The target was citrate lyase acyl carrier protein from Clostridia.

Target sequence: MISSKAGTEEKNDCIIEMEPLNKGEGIKIEIESPIRKQFGRHIRNTVMEVLKERGIEDVKVRVIDKKALEFTIRARMETAIERSGGEKSETSANTFVCAGK

Starting antibody Fv: VH: DVQLQESGPSLVKPSQTLSLTCSVTGDSVDDDDWSWIRKFPGNRLEYMGYVFDEEDIHYNPSLKSRISITRDTSKNQYYLDLNSVTTEDTATYYCANDLEYYWGQGTLVTVSA VL: DIVLTQSPATLSVTPGNSVSLSCRASQSIFNELHWYQQKSHESPRLLIKFASSLFSGIPSRFSGSGSGTDFTLSINSVETEDFGMYFCQQAFDLPYTFGGGTKLEIK

A model of the two together, with the target as the first chain:
């Protein structure tokens, strides 16, 4: 697993930065958002859910948020994970590929 | 760079309302959370609350609805009102932005008869 | 409210020596702990965010460590401008809370 980045600083987007950690260091999440006080726990929970779904245990994730929707955060997380290991999603019909905007 | 500056009276009588203004430059009040924090004599810090907009405001329960935080985006300012003050409200009052990265210089308010 | 307990209350040090300051939380706050310096008659200055991330413009002699409930601020080779108060603050749950502070003073 290597360091990776996904997303942009544009309005309603976010940047996800992932950095692998040594085995046993666990998950470290840093959330920088103008709405952190209101939604910081929700953002953290979203990041944690994606990491658990992908079986990632030792990583630092930095979220630089510009008021992204939860769906956007999830999409940027999935992209950063793919870039970190070169992994391609080959999973079932439940894989969502954003075709739009 | 963001700059914050507190202004208001330095002396308030018990039972009155303490009213302070935070003037913000280098960023828009629209785009962030804006907080009030106070430091009591003896170096105890208390987070008072924040405002994001009219529907997204939080107040420390210890202030028991005596507190109101509001903003005026046309003036790029936000405000603290603390009702029914006592001498225990004597403190240095700071305004600060998201994650409290930038703080104002602080203004000492003394509550005294 | 989450209680942060800082120790020691006062720490006397000769410039050039290294020190460590402790902050303990009453419950796990993960890495949602920030360190501030405050000198007399100045506003607080952010040093370390998220327990271990150095804030922009802060000298590298400052470092932070810990997660969960136990956190440490370290100053390698203390300089004369480092004397003052140091506070930890949790940003995990509202209301945010601060530690009681550690005074760093010249020995």
């Amino acid at each position: 697993m290597i360091s990776s980045k996904a997303g942009t600083e544009e309005k309603n987007d976010c940047i996800i930065e992932m950095e692998p950690l040594n085995k046993g260091e666990g998950i470290k999440i840093e959330i920088e958002s103008p709405i952190r006080k209101q939604f910081g726990r929700h953002i953290r929970n979203t990041v944690m859910e994606v990491l658990k779904e992908r079986g990632i245990e030792d990583v630092k994730v930095r979220v630089i948020d510009k008021k992204a929707l939860e769906f956007t955060i999830r999409a940027r997380m999935e992209t950063a994970i793919e870039r970190s290991g070169g992994e391609k999603s080959e999973t079932s019909a439940n894989t969502f590929v954003c075709a739009g905007k | 760079d963001v700059q914050l500056q507190e202004s208001g009276p330095s002396l308030v009588k018990p039972s009155q309302t303490l009213s302070l203004t935070c003037s913000v430059t280098g960023d828009s009040v629209d785009d962030d959370d804006w907080s009030w924090i106070r430091k009591f004599p003896g170096n105890r810090l208390e987070y008072m609350g924040y405002v994001f907009d009219e529907e997204d405001i939080h107040y420390n329960p210890s202030l028991k609805s005596r507190i109101s935080i509001t903003r005026d985006t046309s003036k790029n300012q936000y405000y603290l009102d603390l009702n029914s003050v006592t001498t225990e409200d004597t403190a240095t009052y700071y305004c600060a932005n998201d994650l409290e990265y930038y703080w104002g210089q602080g203004t000492l308010v003394t509550v005294s008869a | 409210d989450i209680v942060l307990t800082q120790s020691p209350a006062t720490l006397s040090v000769t410039p050039g020596n290294s020190v460590s300051l402790s902050c303990r939380a009453s419950q796990s706050i993960f890495n949602e702990l920030h360190w501030y310096q405050q000198k007399s008659h100045e506003s607080p200055r952010l040093l370390i965010k998220f327990a271990s991330s150095l804030f922009s413009g802060i000298p590298s002699r400052f470092s932070g460590s810990g997660s969960g409930t136990d956190f440490t601020l370290s100053i390698n080779s203390v300089e004369t401008e480092d004397f003052g108060m140091y506070f930890c603050q949790q940003a995990f749950d509202l209301p945010y809370t601060f530690g009681g502070g550690t005074k760093l003073e010249i020995k």

The structures here were computed rather than measured, so every effect on binding should be read as a prediction.

## Mutant 1: L:N31F

The first substitution put phenylalanine in place of L:Asn31 in CDR-L1. (H: and L: mark the antibody's heavy and light chains, each numbered sequentially; target residues have no prefix.) The asparagine hydrogen-bonded to Arg44 and the backbone of Ile29.

The mutant ranked far worse than the starting design, which served as the reference. It could not be placed reliably on the target, perhaps because a phenyl ring cannot replace the amide's hydrogen bonds.

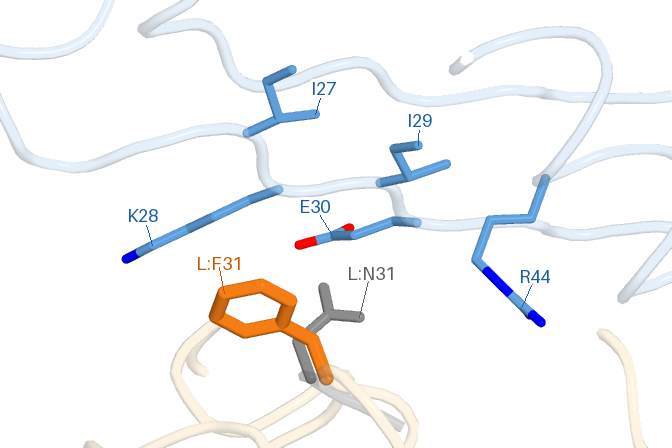
L:N31F near Ile29 and Arg44, with the old side chain in gray, the new one in orange and target residues in blue. Dashes in these pictures mark polar contacts in a single prediction; some don't hold up in repeat predictions, and the text doesn't count them.

## Mutant 2: H:F52H and H:E100G

In CDR-H2, H:Phe52 rested against Ile35 and Lys67, while H:Glu100 in CDR-H3 formed a salt bridge with Lys37.

With histidine and glycine in their places, predicted affinity fell sharply and the binding mode became uncertain. A smaller, more polar ring, a lost charge or a more flexible loop could each have contributed.

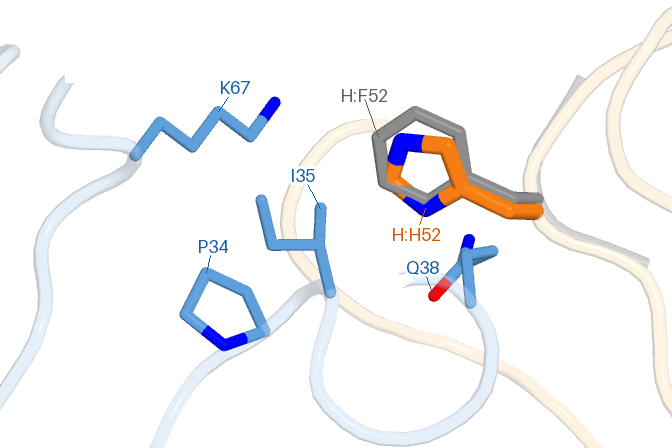
H:F52H overlaid on the reference pose, beside Pro34, Ile35 and Lys67.

## Mutant 3: L:F50V

Valine replaced L:Phe50 in CDR-L2, whose ring lay across the target's strand at Glu30, Ile31 and Glu32.

The calculation strongly disfavored this mutant and gave no dependable complex. Valine is also hydrophobic, but its short, branched side chain probably could not cover the same stretch of strand.

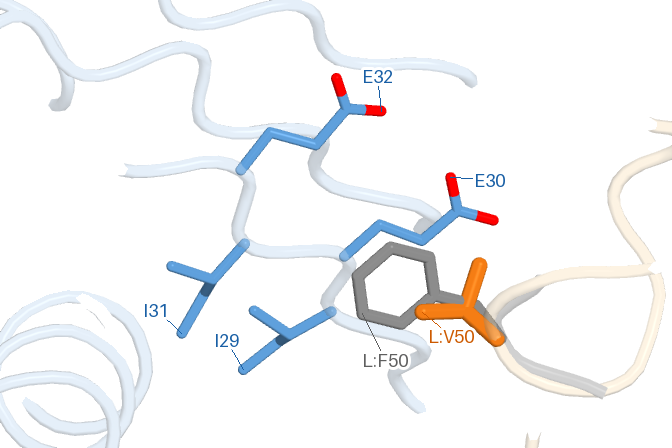
L:F50V laid onto the reference pose, with Glu30, Ile31 and Glu32.

## Mutant 4: L:N31Y

This time L:Asn31, the hydrogen-bond partner of Arg44 and the Ile29 backbone, became tyrosine.

The result was a much poorer predicted binder with no clear placement. Tyrosine can form hydrogen bonds, but its hydroxyl sits at the far end of a ring. Together with L:N31F, this suggested that the site needed a compact polar group.

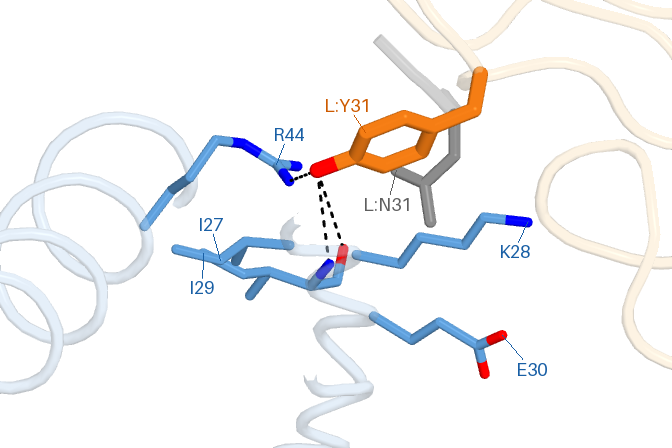
L:N31Y shown with Ile29, Glu30 and Arg44.

## Mutant 5: H:D56N and H:Y101F

H:Asp56 in CDR-H2 lay against Gln38 and hydrogen-bonded to it, and H:Tyr101 in CDR-H3 only grazed Glu32. The substitutions removed a charge from the former and a hydroxyl from the latter.

Predicted affinity decreased greatly, leaving no trustworthy pose. The earlier contacts did not readily explain so large an effect, since asparagine can also hydrogen-bond to glutamine.

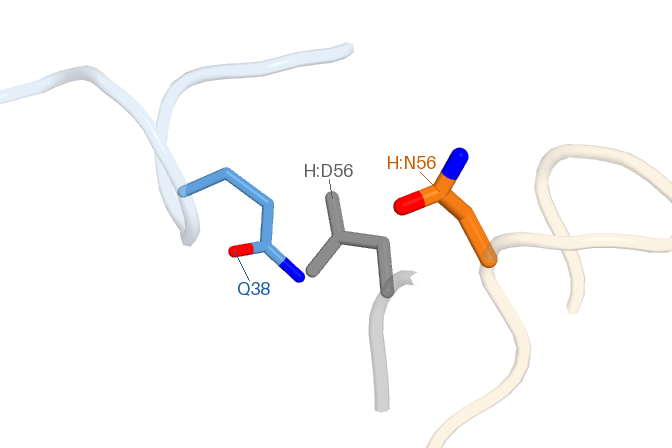
H:D56N next to Gln38.

## Mutant 6: L:K49L and L:D93Y

The framework residue L:Lys49 formed a salt bridge with Glu32, though it also sat near the positive charge of Arg62. In CDR-L3, L:Asp93 paired with Arg41.

Changing them to leucine and tyrosine gave a mutant that ranked far worse, with an unresolved interface. Giving up the salt bridges may have outweighed any relief from repulsion near Arg62.

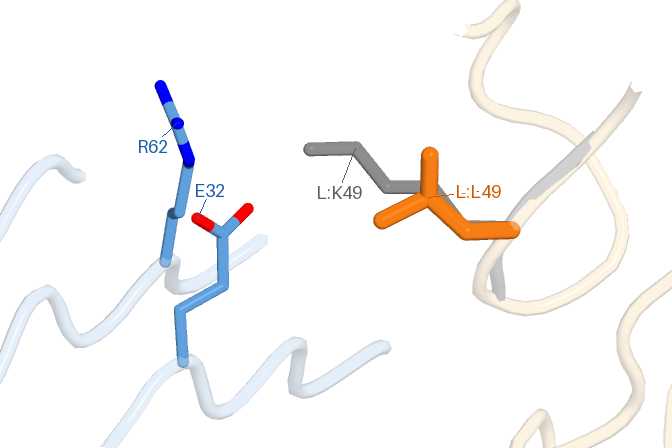
L:K49L superimposed on the reference pose, near Glu32 and Arg62.

## Mutant 7: H:D33N and L:S53Y

H:Asp33 in CDR-H1 packed against Lys37, formed a salt bridge with it and hydrogen-bonded to Gln38. L:Ser53 in CDR-L2 hydrogen-bonded to Glu30. They became asparagine and tyrosine.

This pair was heavily disfavored by the calculation, and its contacts could not be read with confidence. Crowding by the tyrosine was one possible cause, but its effect could not be separated from that of the asparagine.

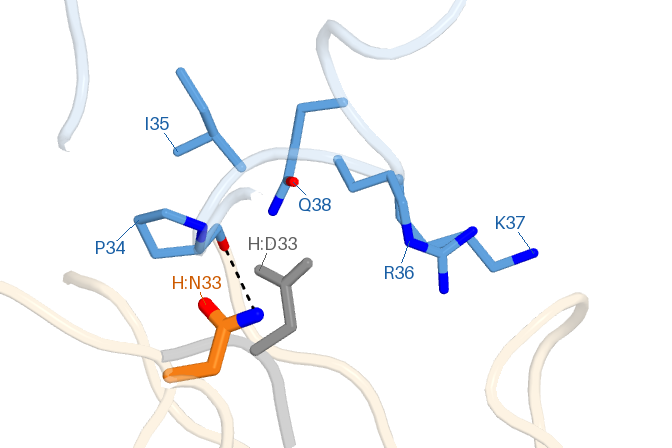
H:D33N with Pro34, Lys37 and Gln38.

## Mutant 8: L:F50R and L:F92L

Arginine replaced L:Phe50 over the strand from Glu30 to Glu32. Leucine replaced L:Phe92, which made only glancing contact with Arg41 from CDR-L3.

Predicted affinity fell steeply, and no convincing pose emerged. A positive charge might seem suited to those glutamates, but the flat ring may have mattered more. The leucine could also have played a part.

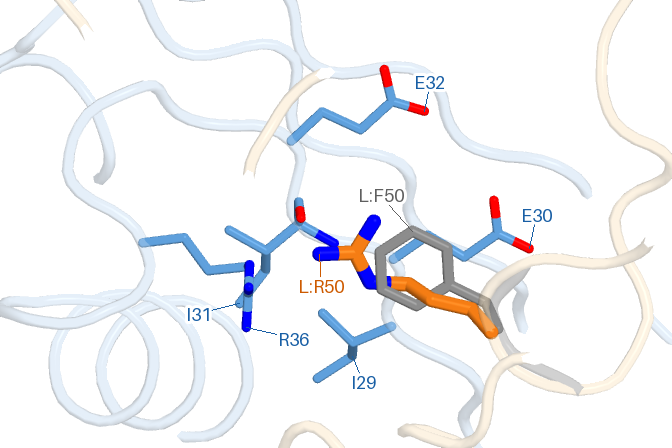
L:F50R on the reference pose, alongside Glu30, Glu32 and Arg36.

## Mutant 9: L:K49F and L:F50L

These substitutions effectively moved the phenylalanine back one position. It displaced L:Lys49, the salt-bridge partner of Glu32, and left leucine where L:Phe50 had covered the strand.

The mutant ranked far below the reference, with its orientation in doubt. Hydrophobic bulk apparently could not stand in for the original arrangement of charge and ring.

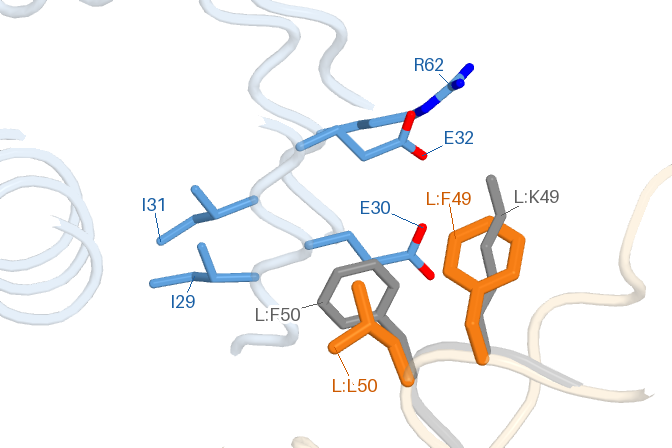
L:K49F and L:F50L overlaid on the reference pose, with Glu30, Glu32 and Arg62.

## Mutant 10: H:D98F and H:L99A

Within CDR-H3, H:Asp98 formed a salt bridge with Lys37, and H:Leu99 leaned on Glu32 and Arg36.

Phenylalanine and alanine at these positions made a far poorer predicted binder that lacked a well-defined complex. Removing an acid beside Lys37 was plausibly costly, although trimming the leucine may have hurt too.

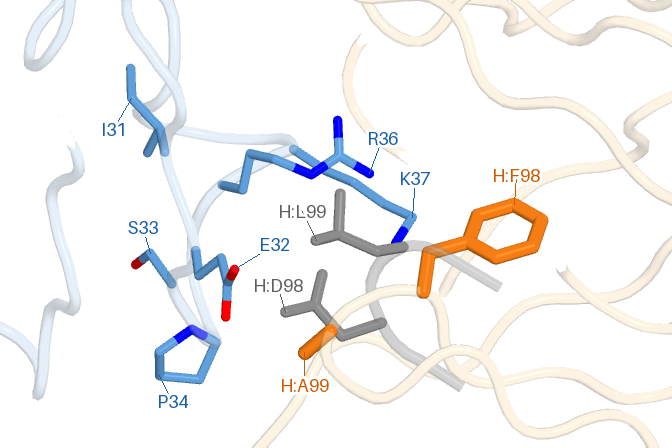
H:D98F and H:L99A laid onto the reference pose, near Glu32, Arg36 and Lys37.

## Mutant 11: H:Y50Q and L:S53R

Glutamine took the place of H:Tyr50, which sat against Lys37 and Gln38 from CDR-H2. Arginine took the place of L:Ser53, the hydrogen-bond partner of Glu30.

A large decrease in predicted affinity followed, and the modeled geometry was unreliable. Lost aromatic packing or a poor fit for the long arginine could have been responsible.

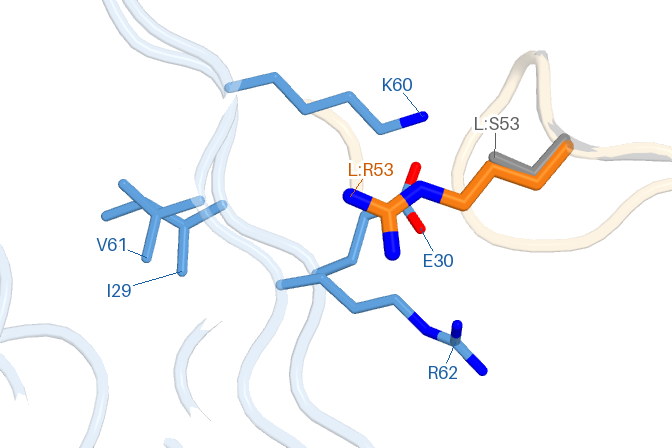
L:S53R on the reference pose, with Glu30, Lys60 and Arg62.

## Mutant 12: H:D33S and L:F92Y

H:Asp33, with its salt bridge to Lys37 and hydrogen bond to Gln38, was shortened to serine. L:Phe92, which just brushed Arg41, gained a hydroxyl as tyrosine.

Predicted affinity rose, and both substitutions were carried into a new reference. H:Ser33 still packed against Lys37 but lost the polar contacts. L:Tyr92 settled against Arg41, and L:Glu32 in CDR-L1 gained a salt bridge to Arg36. Better engagement of these arginines may have outweighed the losses, though neither substitution could be credited alone.

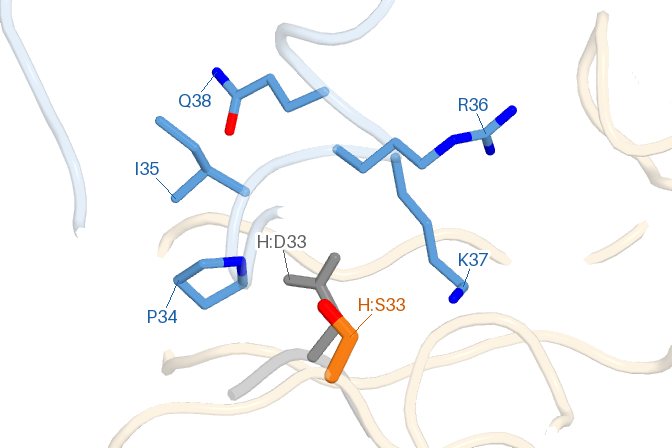
H:D33S beside Arg36, Lys37 and Gln38.

## Mutant 13: H:S33A and L:L94A

Alanine replaced both H:Ser33, which rested on Lys37, and L:Leu94 in CDR-L3, which scarcely reached the same lysine.

The mutant ranked worse than the new reference. H:Ala33 contacted Pro34 instead, and L:Ala94 had no consistent contact with the target. H:Tyr101 picked up packing against Glu32, but the salt bridge from L:Glu32 to Arg36 disappeared. A looser hold around Arg36 and Lys37 was a likely explanation.

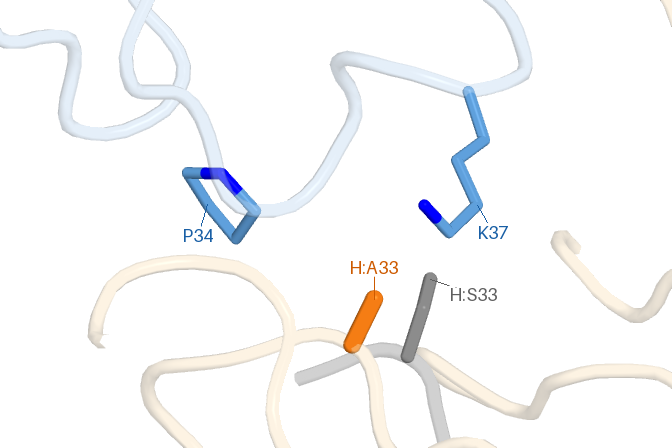
H:S33A with Pro34 and Lys37.

## Mutant 14: H:F52Y and L:F30D

H:Phe52, which lay against Pro34 and Ile35 in the reference, became tyrosine. L:Phe30 in CDR-L1, at the fringe of Arg44, became aspartate.

The calculation favored this mutant, making it the reference. H:Tyr52 kept the ring's contacts and added both packing and a hydrogen bond with Lys67, while L:Asp30 still only skimmed Arg44. Arg36 gained a hydrogen bond with H:Tyr101 but lost its links to L:Glu32 and the L:Ala91 backbone. The new hydroxyl may have helped, as may the extra negative charge near a basic helix.

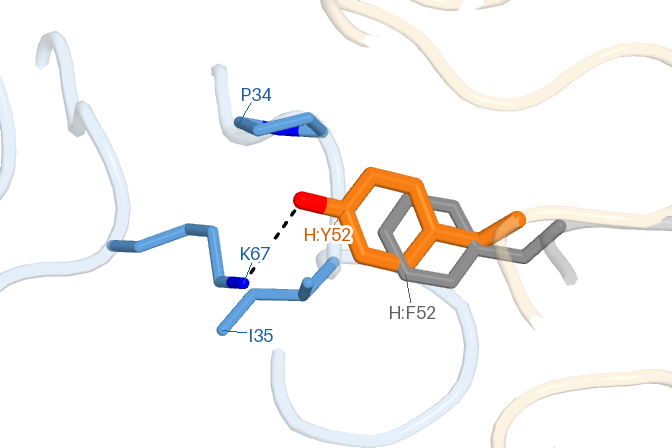
H:F52Y alongside Pro34, Ile35 and Lys67.

## Mutant 15: L:F50K and L:S53Y

Lysine and tyrosine went into CDR-L2, where L:Phe50 covered Glu30 and Glu32, and L:Ser53 hydrogen-bonded to Glu30 and Lys60.

This was a much poorer predicted binder, without a credible pose. It echoed the earlier mutants at these positions, suggesting that the strand surface suited a flat ring with a small polar neighbor.

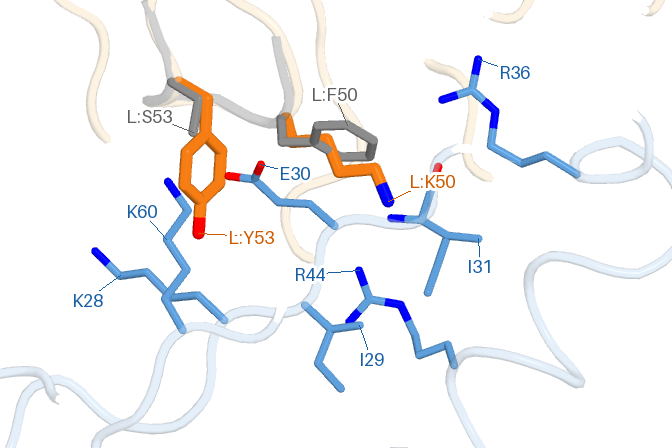
L:F50K and L:S53Y superimposed on the reference pose, near Glu30, Ile31 and Lys60.

## Mutant 16: H:L99E

In the reference, H:Leu99 packed along Glu32, Ser33 and Pro34. Glutamate put a negative charge at this CDR-H3 position, between two other acidic residues.

Predicted affinity increased, and the mutant became the reference. H:Glu99 lay against Arg36 and formed salt bridges with both Arg36 and Lys37. Elsewhere, H:Asp31 paired with Lys67, L:Glu32 regained its bridge to Arg36, and H:Asp56 hydrogen-bonded to Gln38. In exchange, H:Asp98 lost a bridge to Arg36, and H:Tyr52 stopped packing against Pro34 and Lys67.

Here the gain could be assigned to a single substitution. Glutamate probably suited the site because its methylene groups could pack while its carboxylate reached the adjacent positive charges.

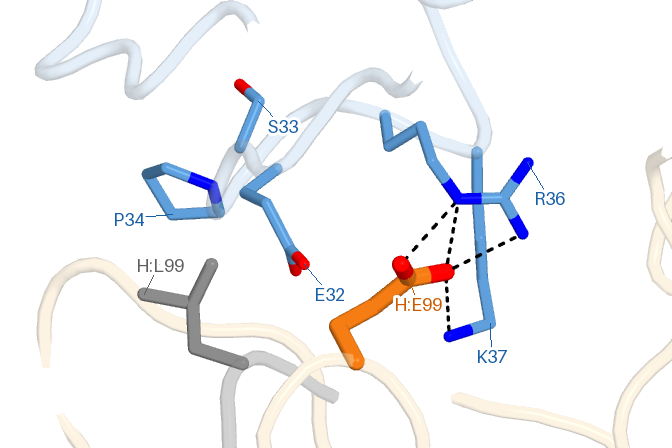
H:L99E with Glu32, Pro34, Arg36 and Lys37.

## Mutant 17: H:S33L

By now H:Ser33 made only light contact with Pro34 and Lys37. Leucine introduced a larger, nonpolar side chain there.

The mutant ranked far worse and could not be positioned with any certainty. Light contact need not mean spare room, and leucine may have crowded the polar groups gathered around Lys37.

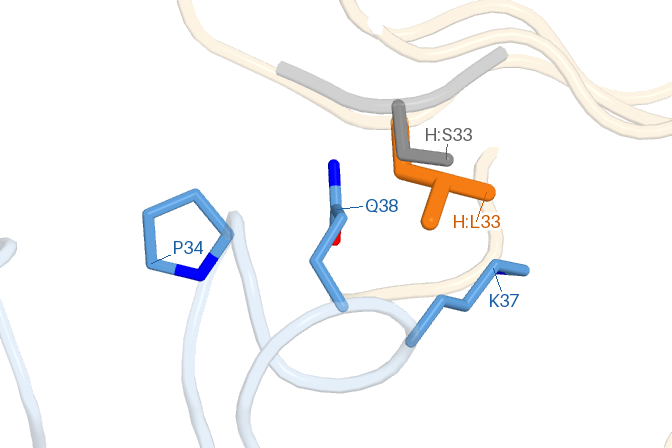
H:S33L overlaid on the reference pose, beside Pro34, Lys37 and Gln38.

## Mutant 18: L:E32D and L:L94I

L:Glu32, which formed a salt bridge with Arg36, was shortened by one carbon. L:Leu94, in marginal contact with Lys37, became its isomer isoleucine.

Predicted affinity fell a long way. L:Asp32 hardly reached Arg36, although L:Ile94 and H:Tyr47 now packed against Lys37. H:Tyr52 regained packing with Pro34 and Lys67, but Lys67 lost its hydrogen bond to that tyrosine and its salt bridge to H:Asp31. Packing between H:Asp56 and Gln38 also disappeared. The added packing seemingly could not repay the lost polar contacts, though the share of each substitution remained unknown.

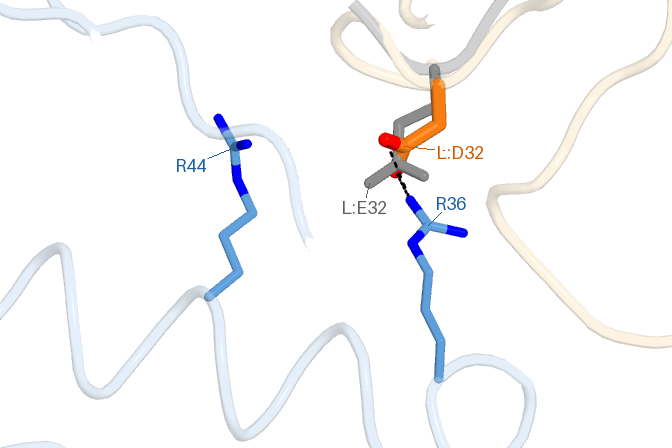
L:E32D with Arg36 and Arg44.

## What the predictions favored

Mutant 16 was the best design overall and ranked far better than the start. It carried H:D33S, H:F52Y, H:L99E, L:F30D and L:F92Y.

Final sequence: VH: DVQLQESGPSLVKPSQTLSLTCSVTGDSVDDDSWSWIRKFPGNRLEYMGYVYDEEDIHYNPSLKSRISITRDTSKNQYYLDLNSVTTEDTATYYCANDEEYYWGQGTLVTVSA VL: DIVLTQSPATLSVTPGNSVSLSCRASQSIDNELHWYQQKSHESPRLLIKFASSLFSGIPSRFSGSGSGTDFTLSINSVETEDFGMYFCQQAYDLPYTFGGGTKLEIK

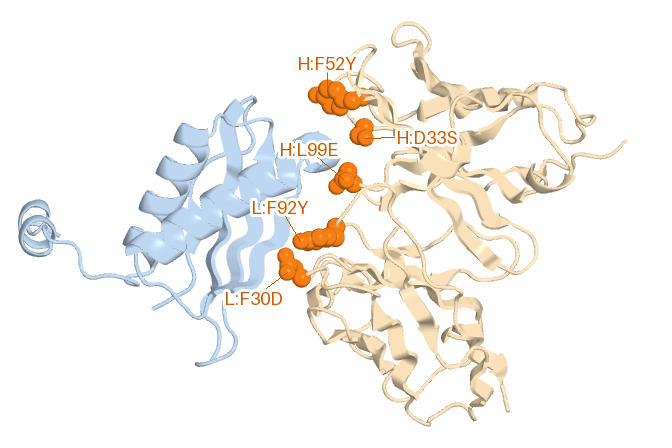
The whole final complex, with the target in pale blue, the binder in pale orange and side chains that differ from the start as orange spheres.

Above all, the predictions favored acids with the reach to meet the target's basic helical face. In the final model, H:Glu99 bridged Arg36 and Lys37, supported by L:Glu32 at Arg36 and H:Asp98 at Lys37. L:Asp93 paired with Arg41, and L:Asp30 now paired with Arg44. Nearby, H:Asp56 hydrogen-bonded to Gln38, and H:Asp31 met Lys67 in a loop.

Tyrosines supplied packing and hydrogen bonds around these charges. H:Tyr50 and L:Tyr96 lay against Lys37, with L:Tyr96 also bonding to Arg36. L:Tyr92 rested on Arg41, and H:Tyr52 touched Ile35 while bonding to Lys67.

Along the target's strands, the preferred side chains were the original ones: a compact amide at L:Asn31 for the Ile29 backbone, a flat ring at L:Phe50, a positive charge at L:Lys49 for Glu32, and a small hydroxyl at L:Ser53 for Glu30 and Lys60.

The clearest changes to avoid, each disfavored on its own, were aromatic rings in place of L:Asn31, valine in place of L:Phe50 and leucine in place of H:Ser33. With less certainty, paired substitutions also argued against enlarging L:Ser53, making L:Lys49 hydrophobic, shortening L:Glu32 or removing acids from CDR-H3.